Side-chain swaps in a nanobody modelled against a Tox-REase-3 domain-containing protein

The nanobody covered a largely helical surface of a Tox-REase-3 domain-containing protein from Actinomycetes, where lysines and arginines lay among acidic residues and tyrosines. All structures and binding outcomes described here were computed rather than measured.

Target sequence: MKFGNDPSGREFDVVSDEFIGQVKPGGQQLGSAFRNQGKESFEAARATGRKVYYHFDGEPGPGVIDKLYEYSARYGVDVVIDTTPF

Starting nanobody: QVQLVESGGGLVQAGGSLRLSCTASGRTSSIETMAWFRQAPGKERDRVSAIALPNGNTWYHDSVKGRFTISRDNAKNTVYLQMNSLKPEDTAVYYCAAEGRDDDSEGDDYDYWGQGTQVTVSS

A model of the two together, with the target as the first chain:
Amino acid sequence: MKFGNDPSGREFDVVSDEFIGQVKPGGQQLGSAFRNQGKESFEAARATGRKVYYHFDGEPGPGVIDKLYEYSARYGVDVVIDTTPF
Amino acid sequence: QVQLVESGGGLVQAGGSLRLSCTASGRTSSIETMAWFRQAPGKERDRVSAIALPNGNTWYHDSVKGRFTISRDNAKNTVYLQMNSLKPEDTAVYYCAAEGRDDDSEGDDYDYWGQGTQVTVSS
């Protein structure tokens, strides 16, 4: 899976040796775009032996953190979540 | 098409136990994750637990950890929710849900839903 320059508009903000990372606004809602990007991020991390990292600029909306941990179980990929405002 | 049928709901006293079952039929080979949700009157539907069918990895909402256990029997296309140490706040309609890898609709988190089974915990 390609990162960082995907013409589909995916938000892979950080790619390092250890992480596929995403930066999101506070109040991020659990919509289909977020869920699809999540699946792509966890698939990429699994395929490349990476973890997933999310930084929210404040608490996201209902169910978002729970869904990320659900994806972590589903894909067998660790996730790190930081909700500290910038 | 996938159809989900729940069973095992009922009335139980606080501190008691119930076991919910959900059996999937139809095109079940496309299902990757199954989950339990619950909805109390006047509340939004909440996540309870999920299990990834290929690897058996599980997720639990903090409010049920240590009390509820999700499990699977892939040969029967069935998942279970063992609910122990039940509290009145666990009272809700419990829904089984299923999601495939490629199915991600605009509205709902999960693609397929059962009709729900009522769990009532009296004090």

Residues were numbered sequentially along each chain, without an antibody numbering scheme. Initially, the binder's CDR3 loop met target S32, R35, K39, E43, K67, E70 and R74, while CDR2 lay against D66, Y69, E70, A73 and R74. CDR1 and framework residue R47 added salt bridges. Each round altered the best design so far, called the reference, and swaps always denote binder residues.

In round 1, D104E with D109N made for a far worse predicted binder. In CDR3, D104 had formed salt bridges with target R35 and K39, and D109 with K67. The longer E104 found no stable partner, and the neutral N109 only rested against target L30. A new bridge from binder D103 to R35 apparently could not compensate, and both swaps were discarded.

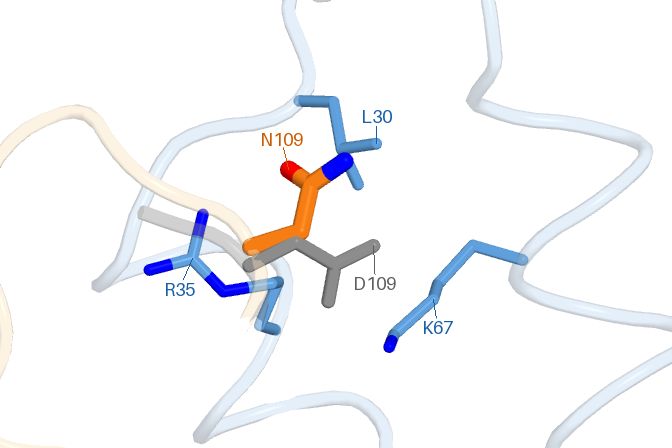
D109N near target L30, R35 and K67, with the old side chain in gray, the new one in orange and target residues in blue. The close-ups each come from a single predicted structure, whose polar contacts are dashed; a bond that most other predictions lack is treated as absent in the text.

In round 2, the binding prediction for A50F with Y110F worsened. F50 in CDR2 kept the alanine's contact with target E70 and also reached A73, but binder W59 lost its packing against D66 and Y69. F110 in CDR3 still lay against E70 but lacked the hydroxyl that had hydrogen-bonded to it. Either crowding or that missing bond could have been responsible, and the starting design remained the reference.

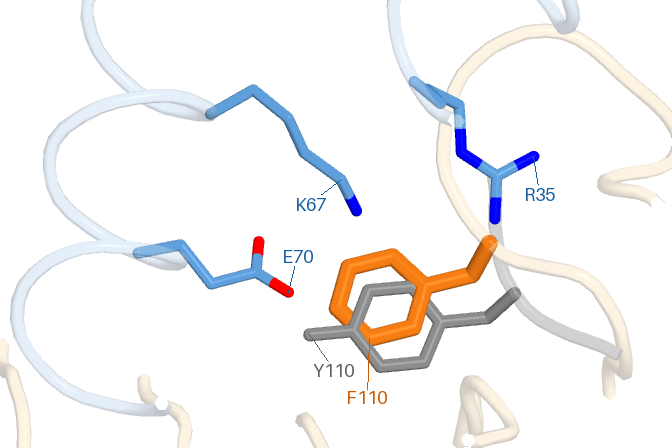
Y110F with target R35, K67 and E70.

The round 3 variant, carrying T33A, N55D, D103P and E106P, was predicted to bind better and was kept. In a shifted pose, A33 in CDR1 packed against target R74, which the threonine had only grazed. D55 in CDR2 exchanged a hydrogen bond to the R74 backbone for a salt bridge with target R46, while binder N57 moved from A73 to R74. In CDR3, the backbone of P103 hydrogen-bonded to target S32, whereas P106 gave up the glutamate's bond to that residue. The prolines may have stiffened the loop, but no single swap could be credited.

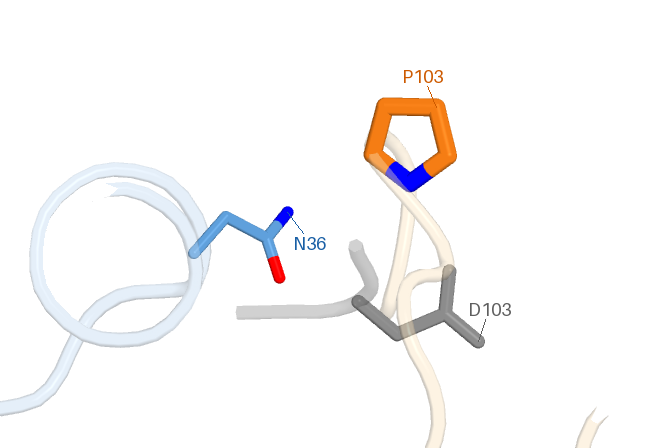
D103P near target N36, with the old binder laid onto the new pose.

In the round 4 model, E99Y, G100D, D109Y and D111Q appeared to leave the binder far worse at binding. No reliable pose emerged. In the new reference, E99 formed salt bridges with target R35, K39, K67 and R74, D109 with K67, and D111 with R35, while the G100 backbone bonded to K39. Removing three CDR3 carboxylates from this basic patch probably cost more than an aspartate at position 100 could restore. The swaps were dropped.

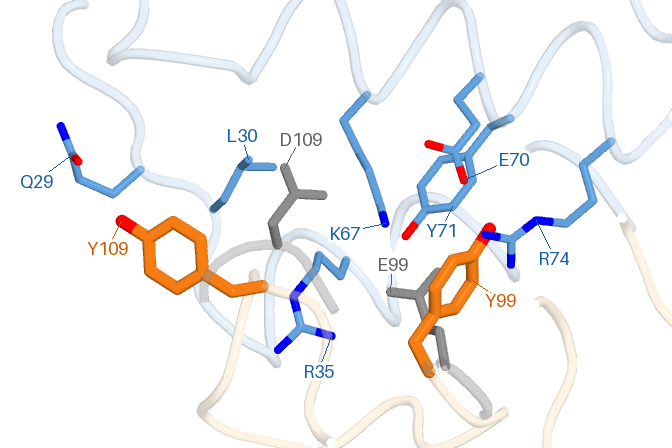
E99Y and D109Y laid onto the earlier pose, with target Q29, L30, R35, K67, E70, Y71 and R74.

Compared with the reference, the D109N and Y110R variant of round 5 ranked far lower for predicted binding. N109 left target L30 and K67 for S32, R35 and K39, and R110 made no lasting contact where the tyrosine had packed against and hydrogen-bonded to E70. Although arginine could in principle pair with that glutamate, it may have been repelled by the surrounding basic residues. Neither swap was retained.

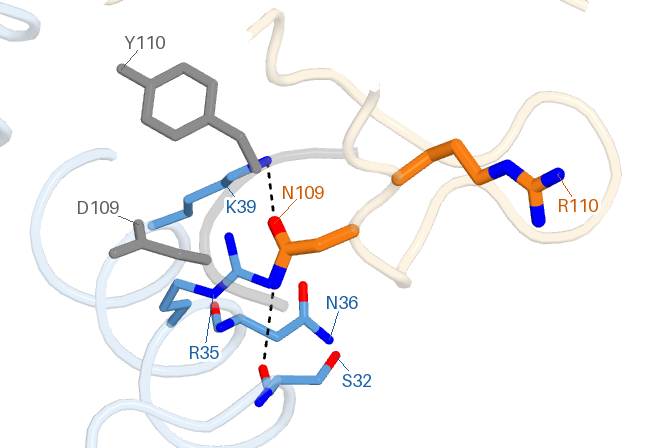
D109N and Y110R with target S32, R35, N36 and K39, the old binder laid onto the new pose.

Round 6 produced a binder carrying R101L and D111E, which fell far short of the reference in predicted binding. It could not be placed on the target with confidence. R101 in CDR3 had formed a salt bridge with target E43, hydrogen-bonded to Y75 and packed along K39, and leucine could supply neither polar interaction. E111 preserved the charge that had paired with R35 but lengthened its reach. The reference stood.

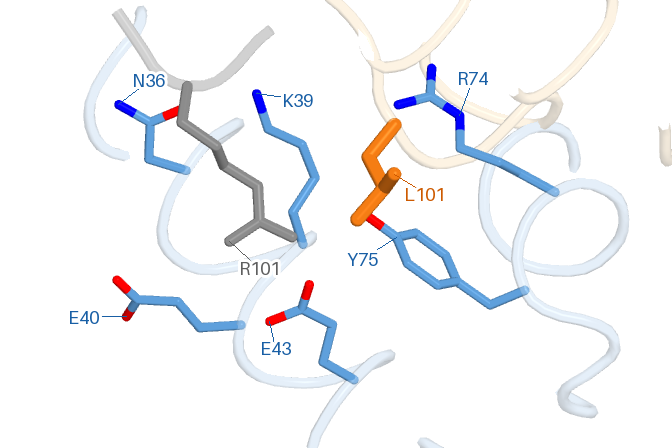
R101L laid onto the earlier pose, with target N36, K39, E40, E43, R74 and Y75.

In round 7, R101S, D102T, S105R and Y110A, all in CDR3, gave a weaker predicted binder. S101 held only a backbone hydrogen bond to target K39, and A110 no longer reached E70. T102 stayed as peripheral as the aspartate, while the backbone of R105 gained a bond to R35. Shortening two well-connected side chains was a plausible cause, and the set was not carried forward.

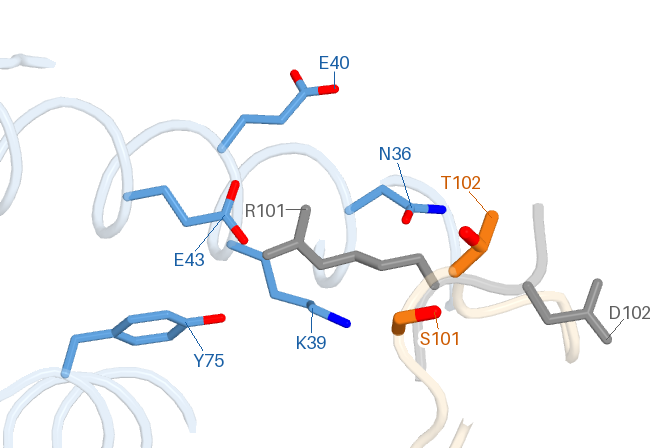
R101S and D102T with target N36, K39, E40, E43 and Y75.

For E32M, R101Y, D102V and D111Q in round 8, the computed verdict on binding was much worse. The model offered no dependable pose. Binder E32 in CDR1 and D102 had only brushed the target, whereas R101 and D111 had held salt bridges with E43 and R35. The neutral replacements could form neither bridge, which may explain the decline. The reference was unchanged.

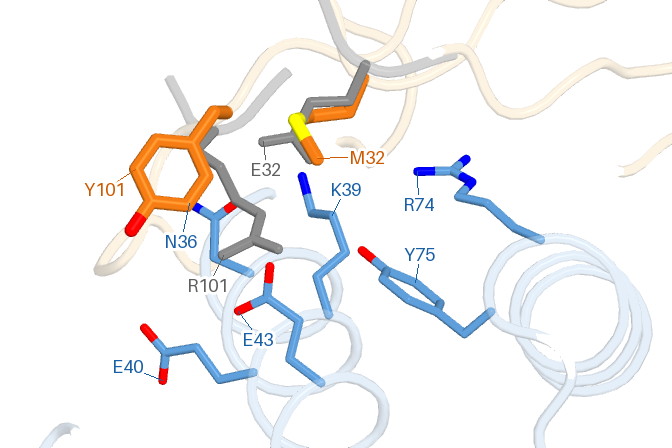
R101Y and E32M laid onto the earlier pose, with target N36, K39, E40, E43, R74 and Y75.

The D102Y and D111S variant of round 9 was predicted to bind far worse and was set aside. Neither new side chain held a steady contact. D102 had merely skirted target S32 and N36, so the clearer direct loss was the bridge from D111 to R35. Binder A33 also came away from R74. Removing two negative charges may additionally have weakened attraction to the basic surface.

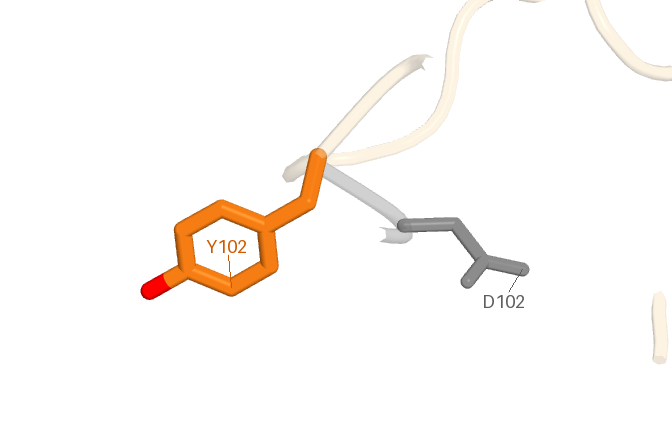
D102Y with the old binder laid onto the new pose and no target residue close enough to be drawn.

As modelled in round 10, E32R with T58S left the binder much less able to bind. No trustworthy pose was found. Binder E32 had only lightly touched target K39 and Y75, and T58 in CDR2 had scarcely reached A73, so lost contacts did not explain the result. Placing a positive charge near K39 may have introduced repulsion, but this was not tested alone. Both swaps were rejected.

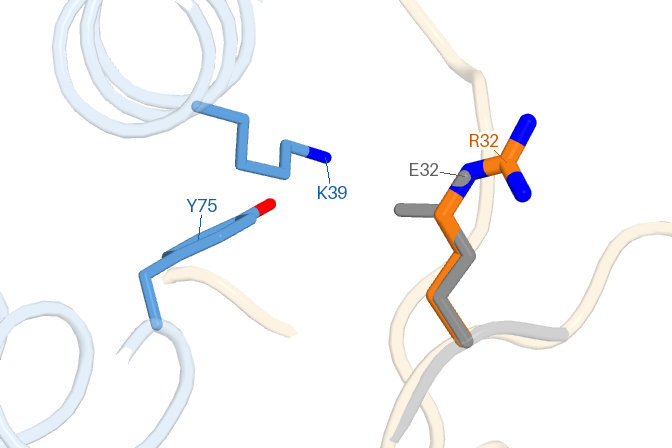
E32R laid onto the earlier pose, with target K39 and Y75.

Set against the reference, W59K with D102L in round 11 ranked far lower in the binding prediction. The pose was again unresolved. W59 in CDR2 had laid its broad ring against target E70 and A73, a surface that a thin, flexible lysine would be unlikely to cover. D102L removed a peripheral negative charge at the same time. Neither was kept.

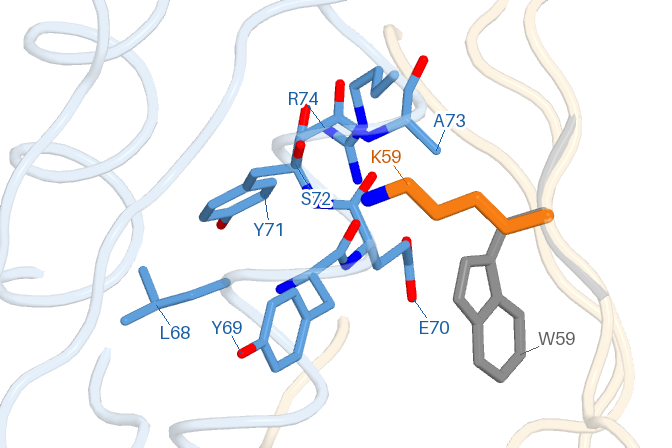
W59K laid onto the earlier pose, with target L68, Y69, E70, Y71, S72, A73 and R74.

The round 12 binder, bearing A52L, N57Q, W59V and P103A, greatly underperformed the reference in predicted binding. In CDR2, L52 packed against target E70 and A73 instead of R74, Q57 lost the asparagine's packing and hydrogen bond with R74, and V59 made no stable contact. The backbone bond from position 103 moved from target S32 to N36. The hold of CDR2 on this helix appeared to have loosened, and the variant was dropped.

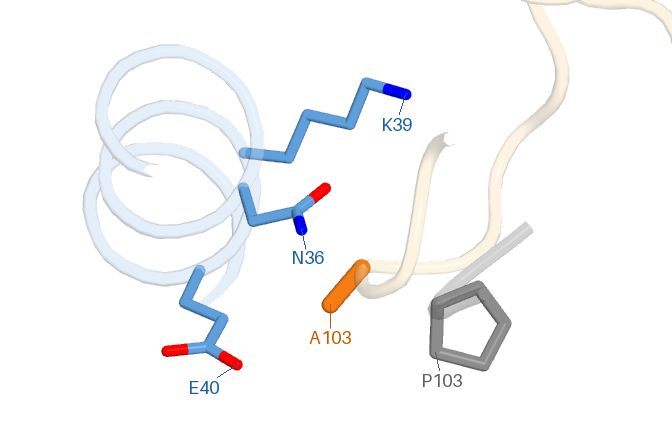
P103A with target N36, K39 and E40, the old binder laid onto the new pose.

In round 13, E99R with R101L made for a much poorer predicted binder. No convincing pose remained. E99R put a positive charge where the glutamate had paired with target R35, K39, K67 and R74 and hydrogen-bonded to Y71, so repulsion was likely. R101L again removed the groups that had engaged E43 and Y75. The reference was retained.

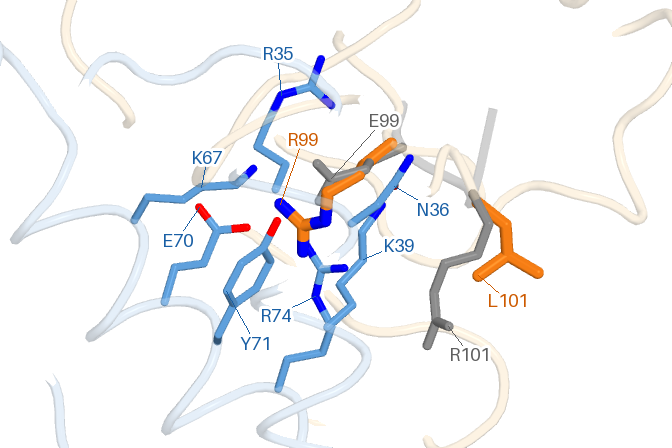
E99R and R101L laid onto the earlier pose, with target R35, N36, K39, K67, E70, Y71 and R74.

With W59L and D111E in round 14, predicted binding declined. L59 still packed against target E70 and A73, which may be why this variant suffered less than those with lysine or valine there. E111 lost the bridge to R35 despite keeping its charge, suggesting that side-chain length mattered. Binder A33 and A50 also lost their packing, and the swaps were not adopted.

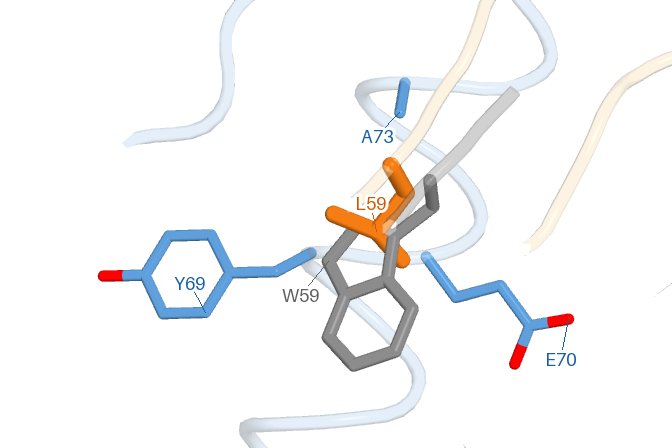
W59L with target Y69, E70 and A73.

The P54G and G107N variant of round 15 was expected to bind better and became the reference. Position 54 in CDR2 had no steady target contact before or after, and N107 in CDR3 kept the glycine's backbone hydrogen bond to R35. Elsewhere, binder R101 gained a backbone bond to target N36, and binder D108 packed against L30. The benefit therefore seemed indirect, perhaps through loop shape, and could not be assigned to either swap.

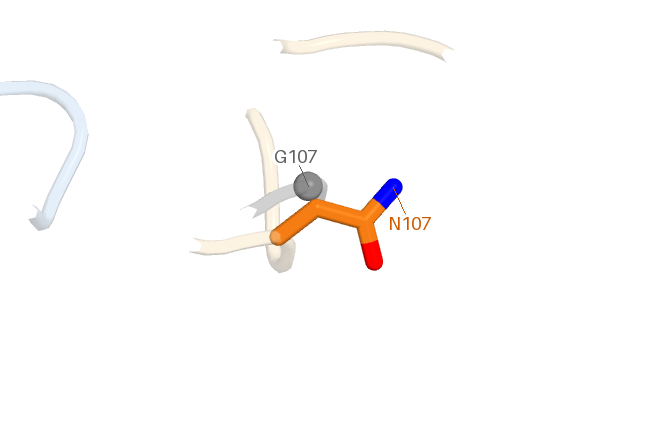
G107N, with no target residue close enough to be drawn.

In the round 16 model, A52F, R101D, P103D and S105V appeared to weaken binding. F52 packed against target E70 as well as R74, but binder A33 and N57 lost their packing on R74. D101 kept none of the arginine's contacts, consistent with a short acid being unsuited to target E43. D103 lost the backbone bond to S32, V105 remained marginal, and binder E99 no longer bridged to R35. The swaps were discarded.

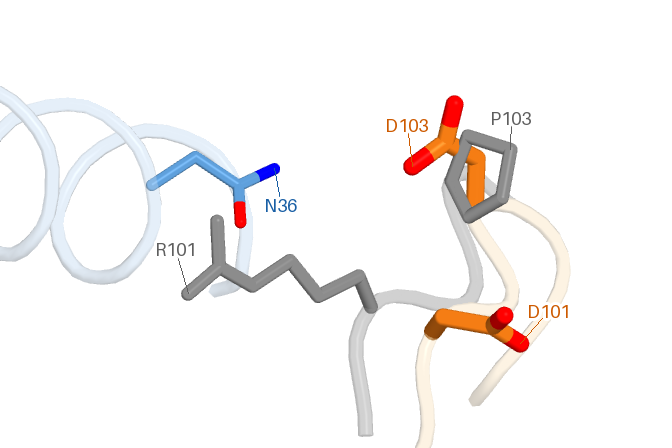
R101D and P103D near target N36, with the old binder laid onto the new pose.

The best design overall was that of round 15, carrying T33A, P54G, N55D, D103P, E106P and G107N. It was predicted to bind far better than the start, with a confidently modelled interface, although the bridge from D55 to target R46 was no longer among its contacts.

Final nanobody: QVQLVESGGGLVQAGGSLRLSCTASGRTSSIEAMAWFRQAPGKERDRVSAIALGDGNTWYHDSVKGRFTISRDNAKNTVYLQMNSLKPEDTAVYYCAAEGRDPDSPNDDYDYWGQGTQVTVSS

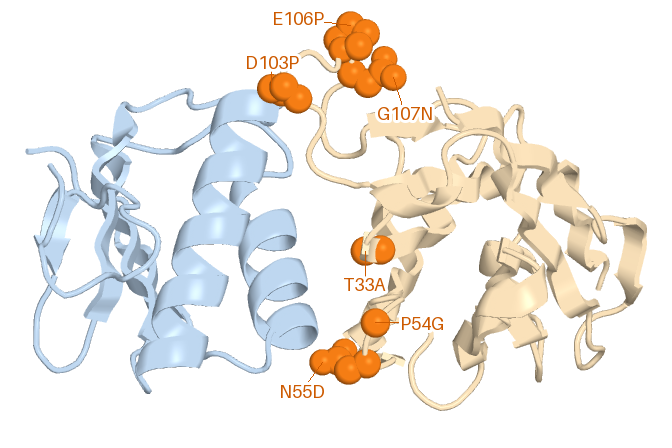
The whole final complex, with the target in pale blue, the binder in pale orange and side chains that differ from the start as orange spheres.

Because swaps were always combined, preferences at individual positions remained inferences. The predictions favored an acidic CDR3 facing the target's basic patch, with binder E99 among R35, K39, K67 and R74, D109 at K67, and the short D111 at R35. They also favored R101 reaching target E43 and Y75, Y110 offering its ring and hydroxyl to E70, and the broad W59 covering E70 and A73. Small side chains at binder positions 33, 50 and 52 fitted against R74 and E70, with N57 bonding to the R74 backbone. Gains came with changes at the margins of the interface, including proline and glycine swaps in the loops, that left this core in place. The predictions disfavored variants that neutralized, reversed or lengthened the core acids, replaced R101, W59 or Y110, enlarged positions 50 or 52, or brought new positive charge toward the basic patch.